Q: What is the target?

A: A pyridoxamine 5'-phosphate oxidase family protein from Rhodospirillales, possibly just one domain of it.

Q: The target sequence is MNDSLHDGERAAQQRFGVAEEGAAMARMLRPRLTPGMMRFIEAQPFFFIATSARDGSCDCSFRGRQHRPPLPPDPALAVPDERTIVFPDYQGNNLYNSLGNILVNPHIGLLFVDFTKPARMRVNGRAEVMEDWSAFAPLWPDAKACVRVTVAQAFPNCSQRIPVLVPRDPQNTEETVP

The starting minibinder is SPWDALLWFVQREMAARDEKDLATITEEELEELRKDANAILEVLPRKSKNKKTAAYKEKKIKKVLYRN

The two are predicted to dock like this:
Amino acid sequence: MNDSLHDGERAAQQRFGVAEEGAAMARMLRPRLTPGMMRFIEAQPFFFIATSARDGSCDCSFRGRQHRPPLPPDPALAVPDERTIVFPDYQGNNLYNSLGNILVNPHIGLLFVDFTKPARMRVNGRAEVMEDWSAFAPLWPDAKACVRVTVAQAFPNCSQRIPVLVPRDPQNTEETVP
Amino acid sequence: SPWDALLWFVQREMAARDEKDLATITEEELEELRKDANAILEVLPRKSKNKKTAAYKEKKIKKVLYRN
Repeated sequence: MNDSLHDGERAAQQRFGVAEEGAAMARMLRPRLTPGMMRFIEAQPFFFIATSARDGSCDCSFRGRQHRPPLPPDPALAVPDERTIVFPDYQGNNLYNSLGNILVNPHIGLLFVDFTKPARMRVNGRAEVMEDWSAFAPLWPDAKACVRVTVAQAFPNCSQRIPVLVPRDPQNTEETVP
Repeated sequence: SPWDALLWFVQREMAARDEKDLATITEEELEELRKDANAILEVLPRKSKNKKTAAYKEKKIKKVLYRN
């Protein structure tokens, strides 16, 4: 049974005259990560998450790599298998908007954007705050918690209108005085 | 465009098959990818205002999907 599109998505496709195209493109949705998707996701230095409160109120958050000089940055996330993404949560402003949402509403969206070779990809799924993340503690010694995402939908998006950004030359930043 | 999203997806999965030590999709998953891509390719060209661009992108996607 293919229930990959909900009524709102179908209604929008009808309104804008693209129902046939939308139904065709829904075939790109994957219920699990392909090997190429896994490699793309694990390579990202950051990503964005979307969560909602019980009443649907949305929050959007940036997730990046923890820097622990002189060590390399900790990875932004891990992809232990084709159905699972794990990411750390660090103490921030103590509001816990994202984790609080996850505790009452497990639906989560992840957006991955590569600005250097422009590409983007989305993953939708269900999140939980892990009770035991000891297997991941070596990756993220500073994390206060880890979130496990069970993948429901994964799909690439068009790279159009993504600006090309380049990383700053690290030699210039390393020469900065005090 | 939907063409560019499909091409990127296909290219990324098929390129790993040239690599000695990279995990790739299974033959079953490749068959499903081909089936899905062909179904999309039956629809997108008929809806395109630029038939020359559509034909080019369709050919490029099929070349990647069925290369040996």

Where does it sit?

A: Its first two helices cover a largely helical stretch of the target, from Glu20 to Phe40, and reach target residues around Ala119 and Pro156. All structures and outcomes here come from computation, not measurement.

Q: Would R12L/L22E/P45V strengthen the binder's grip?

A: Yes, predicted binding improves, making this the current lead. In the first helix, Leu12 keeps arginine's contacts with target Gly36 and Phe40 and adds Met37, plausibly suiting that nonpolar patch. Binder Trp8 gains a hydrogen bond to the target's Arg120 backbone. Glu22 gives up target Arg39, and position 45 has no steady contact either way. No single mutation can be credited.

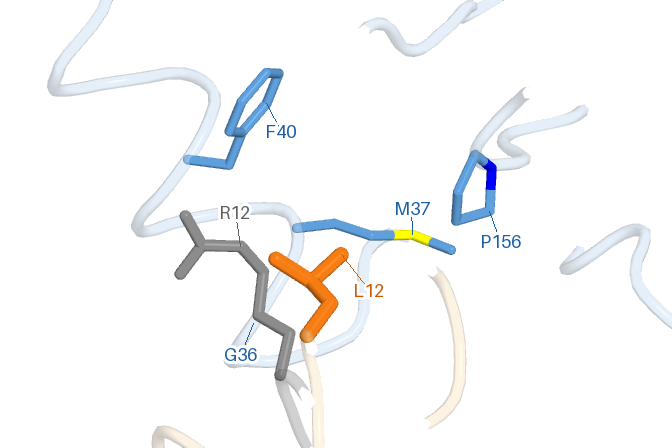
R12L beside target Gly36, Met37, Phe40 and Pro156, with the old side chain gray, the new one orange and target residues blue. Here and below, any dashes link polar atoms that lie close in one sampled model; the description keeps to bonds found in a majority of the models.

Q: Is A16F/D36E/K47G better, worse or a tie?

A: Far worse, by prediction. Phe16 gains packing on target Gly36 and Arg39, but the second helix loses two salt bridges: the longer Glu36 holds target Arg27 without Arg30, and Gly47 cannot reach target Glu20.

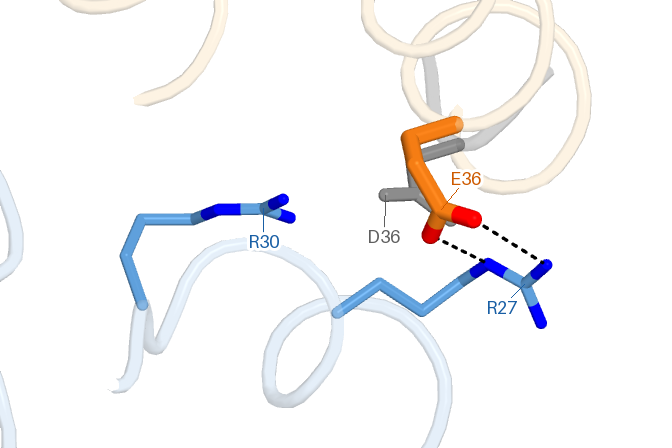
D36E with target Arg27 and Arg30.

Q: Is L12P/E32D/V43A beneficial, detrimental or neutral?

A: Strongly detrimental in the model, which finds no reliable placement for the binder. Proline may disrupt the first helix, and alanine offers less surface where Val43 met target Glu20, Glu21 and Ala24.

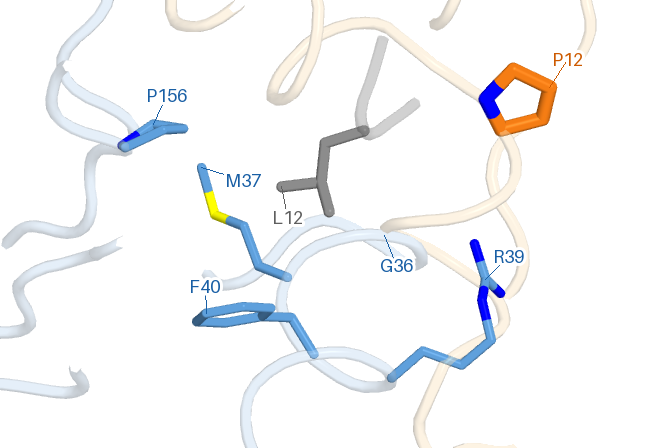
L12P overlaid on the lead's pose, near target Gly36, Met37, Phe40 and Pro156.

Q: Does A5L/R46Y/K47F help engage the target?

A: No, predicted binding falls sharply. Leu5 reaches target Met25 and Pro156 but leaves Cys158, and Trp8 loses its hydrogen bond. The aromatics remove both salt bridges to target Glu20, which Phe47's packing probably cannot replace.

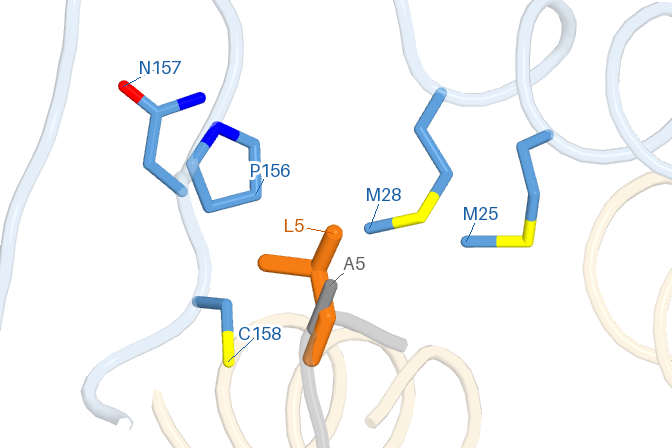
A5L among target Met25, Met28, Pro156, Asn157 and Cys158.

Q: Would D4N/L12Y/E13A tighten the hold?

A: No, the predicted grip weakens. Asn4 settles against target Cys158, but Tyr12 retains only Phe40 of leucine's partners. Ala13 cannot make glutamate's hydrogen bonds to target Thr34 and the Gly36 backbone.

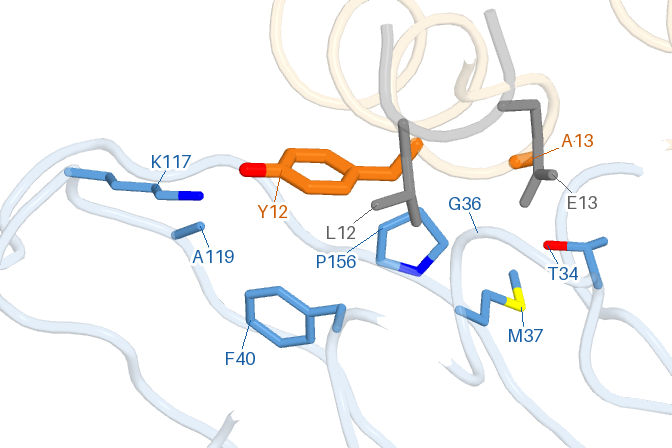
L12Y/E13A near target Thr34, Gly36, Met37 and Phe40.

Q: How does A5V/L12R/T24S compare?

A: It is predicted to be worse. Val5 trades target Met28 for Met25 and Pro156, while Arg12 keeps only Phe40, and Trp8's hydrogen bond goes. Loop position 24 merely grazes target Pro35 either way.

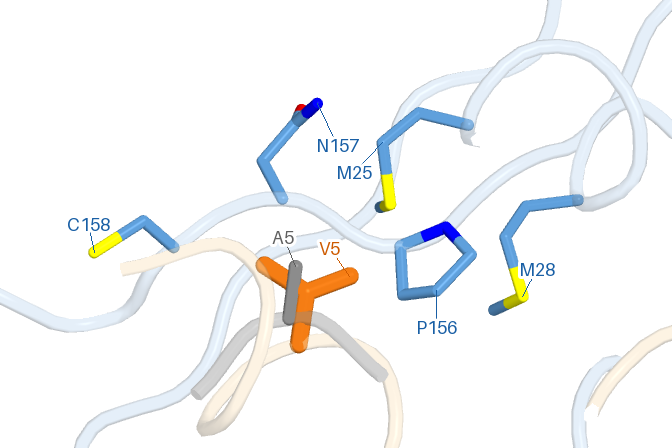
A5V among target Met25, Met28, Pro156, Asn157 and Cys158.

Q: Which label suits L12Y/D36E/R46K?

A: Heavily detrimental, as computed. Lys46 preserves the salt bridge to target Glu20. Suspicion falls on Tyr12, which loses target Gly36 and Met37, and Glu36, which again misses Arg30.

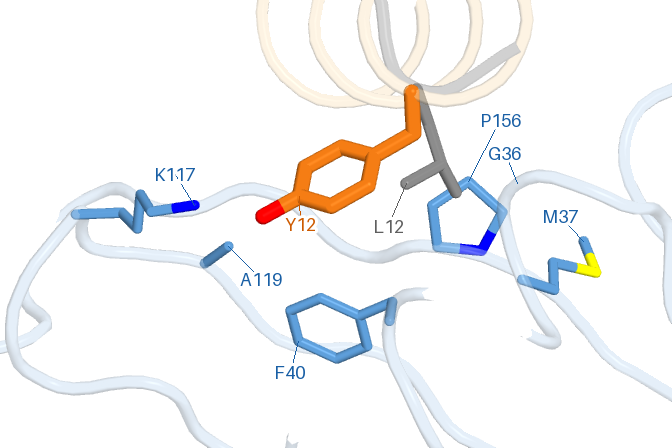
L12Y near target Gly36, Met37, Phe40 and Pro156.

Q: Can E13D/D21S/L33M be regarded as beneficial?

A: No, it is predicted to make little difference, so the lead stands. The shorter Asp13 keeps both hydrogen bonds, though it stops packing on target Thr34. Positions 21 and 33 stay at the interface's fringe.

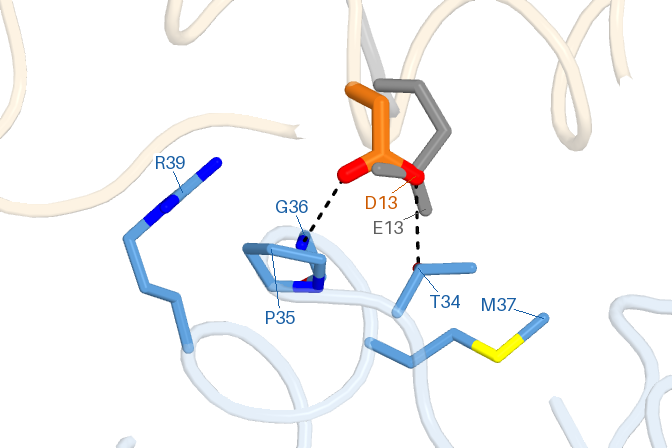
E13D beside target Thr34, Pro35 and Gly36.

Q: Would A5L/L12R/L33P improve the grip?

A: No, modelled binding is much weaker. Leu5 again leaves target Cys158, Arg12 hardly reaches the nonpolar patch, and both Trp8 and Glu13 lose hydrogen bonds to the target backbone. Pro33 may also distort the second helix.

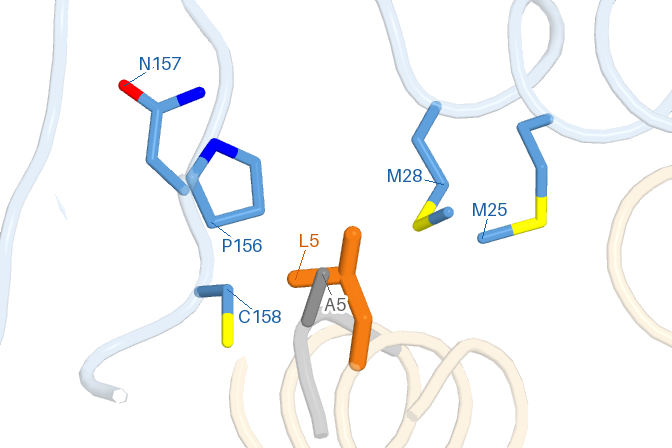
A5L with target Met25, Met28, Pro156, Asn157 and Cys158.

Q: Better, worse or tie for F9W/A23P/T24G?

A: A predicted tie, leaving the lead unchanged. Trp9 keeps phenylalanine's contacts with target Met28, Arg30 and Pro156 but drops Met37, so a larger ring seems tolerated. Both loop positions still only brush target Pro35.

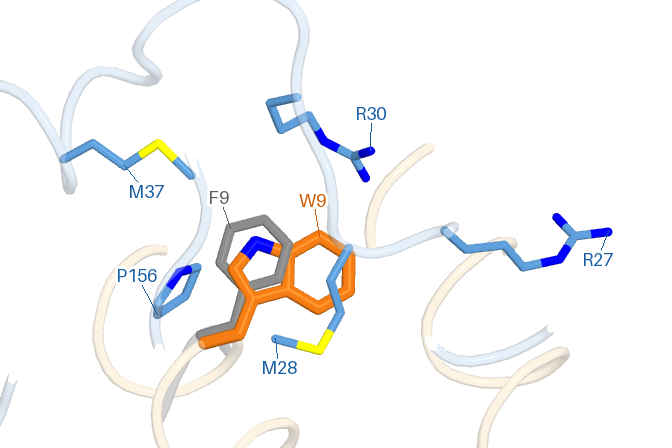
F9W among target Met28, Arg30, Met37 and Pro156.

Q: How would you classify D4Y/A5Y/F9Y?

A: As very detrimental in the prediction. Tyr4 and Tyr9 add hydrogen bonds to target Ser159 and Arg30, yet Trp8 loses its own. Tyr5 swaps target Met28 for Met25 and may crowd the helix, though the contacts do not fully explain the drop.

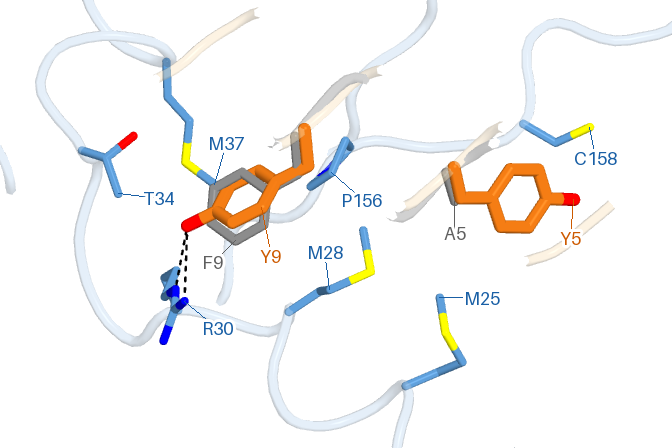
F9Y/A5Y near target Met25, Met28, Arg30, Met37 and Cys158.

Q: Does E13D/I25L/K35E benefit engagement?

A: Yes, it is predicted to be beneficial and becomes the current lead. Asp13 keeps its hydrogen bonds, and Leu25, in the loop, covers target Thr34 as well as Pro35. Replacing lysine with Glu35 puts a complementary charge near target Arg27, though they scarcely meet. E13D appeared earlier in a tie, hinting that the other mutations matter.

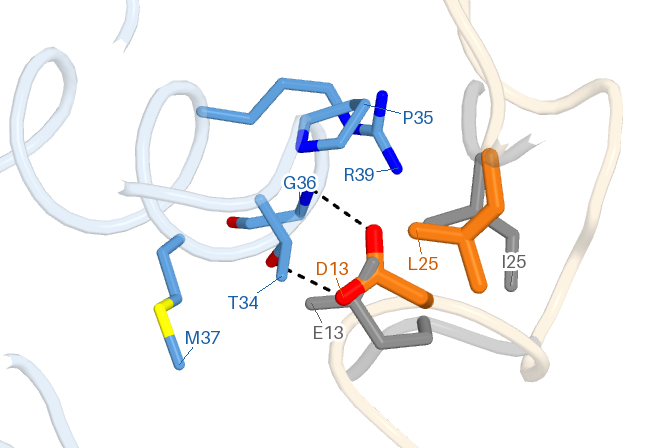
E13D/I25L beside target Thr34, Pro35 and Gly36.

Q: Would W8M/F9P/D13M strengthen binding?

A: No, the computed grip is far weaker, and the binder shifts. Met8 abandons tryptophan's site at target Phe40, Ala119, Arg120 and Pro156. Pro9 loses target Met28 and Arg30, where Met13 now lies, without aspartate's side-chain hydrogen bonds. Both aromatic anchors are gone, and proline probably strains the helix.

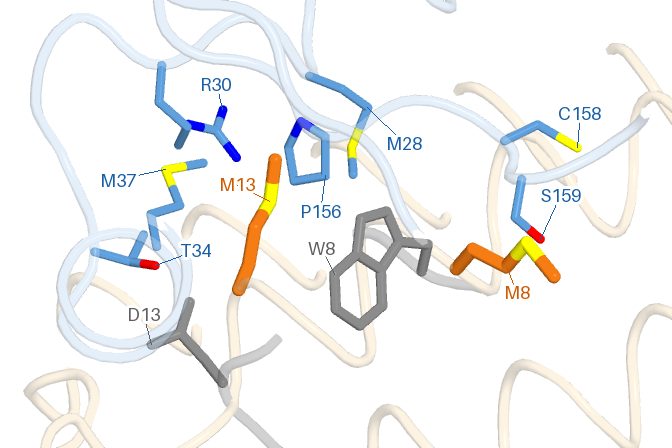
D13M/W8M with target Met28, Arg30, Thr34, Cys158 and Ser159.

Q: Where does A5I/L12R/D13E rank?

A: Below the lead in predicted binding. Ile5 adds target Met25 and Pro156, but Arg12 loses Met37 and Pro156, and Trp8's hydrogen bond disappears. Glu13 keeps both of its bonds, making it the least likely cause.

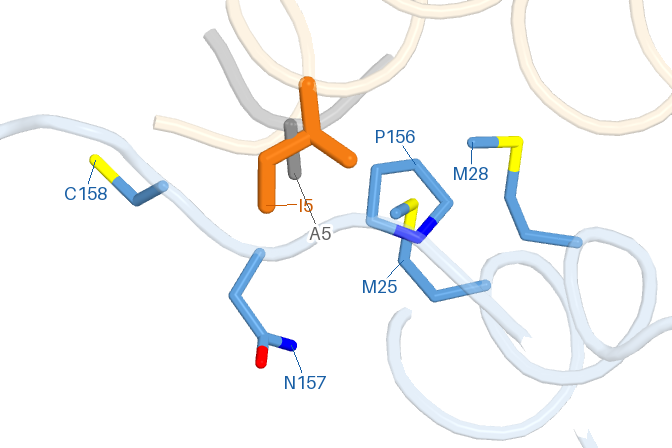
A5I among target Met25, Met28, Pro156, Asn157 and Cys158.

Q: Beneficial, detrimental or neutral for A5N/D36Y/L44F?

A: Markedly detrimental, the model suggests. Asn5 hydrogen-bonds to the target's Cys158 backbone and Phe44 rests on target Met25. However, uncharged Tyr36 forfeits the salt bridges to target Arg27 and Arg30, a likely cost even though binder Glu32 picks up Arg30.

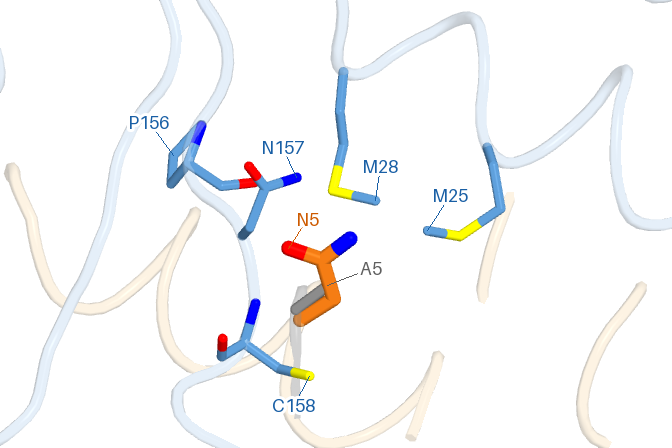
A5N among target Met25, Met28, Pro156, Asn157 and Cys158.

Q: Is T24F/D36L/A39E good for engagement?

A: No, it is expected to be highly detrimental. Phe24 lies against target Arg39, but binder Ala23 loses its backbone hydrogen bond to that residue. Leu36 gives up both salt bridges, and Glu39 restores only one, to target Arg27.

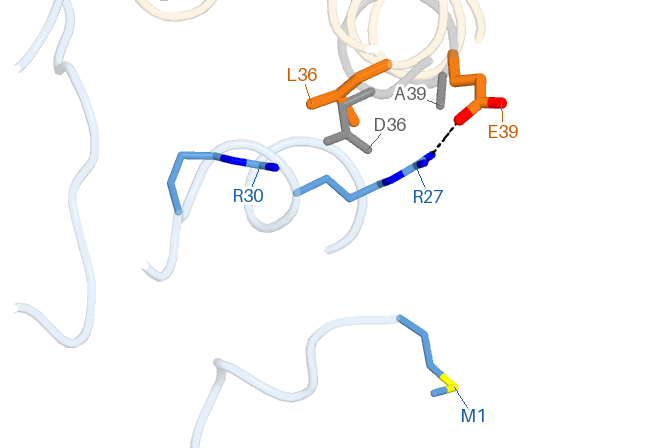
D36L/A39E with target Met1, Arg27 and Arg30.

Q: Which design is best overall?

A: The one combining R12L/L22E/P45V with E13D/I25L/K35E. It is predicted to bind far better than the start, with a confidently modelled interface.

Its sequence is SPWDALLWFVQLDMAARDEKDEATLTEEELEELREDANAILEVLVRKSKNKKTAAYKEKKIKKVLYRN

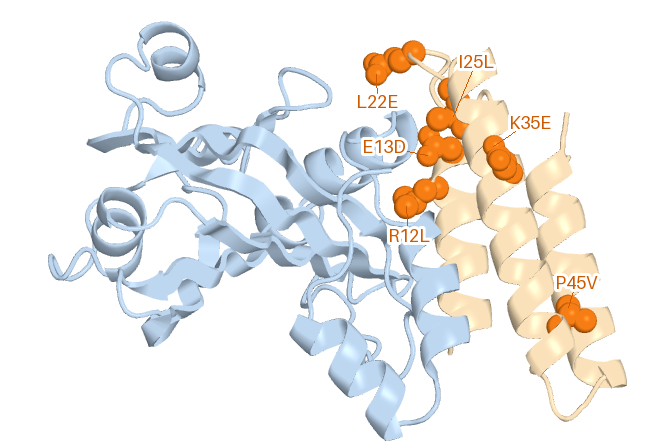
The final complex, with the target pale blue, the binder pale orange and side chains that differ from the start as orange spheres.

Q: What does this target want from a binder?

A: On the first helix, the predictions favor Trp8 bonded to the target's Arg120 backbone, an aromatic at position 9 against target Met28 and Pro156, and Leu12 on target Met37 and Phe40. Aspartate or glutamate at 13 suits target Thr34 and Gly36, with loop Leu25 covering Thr34 and Pro35.

On the second helix, they favor Asp36 bridging target Arg27 and Arg30, Val43 against target Ala24, and positive charges at 46 and 47 for target Glu20.

They disfavor anything larger than alanine at 5, arginine or tyrosine at 12, replacing Asp36, and prolines within the helices. These mutations always came in groups, so each preference is an inference.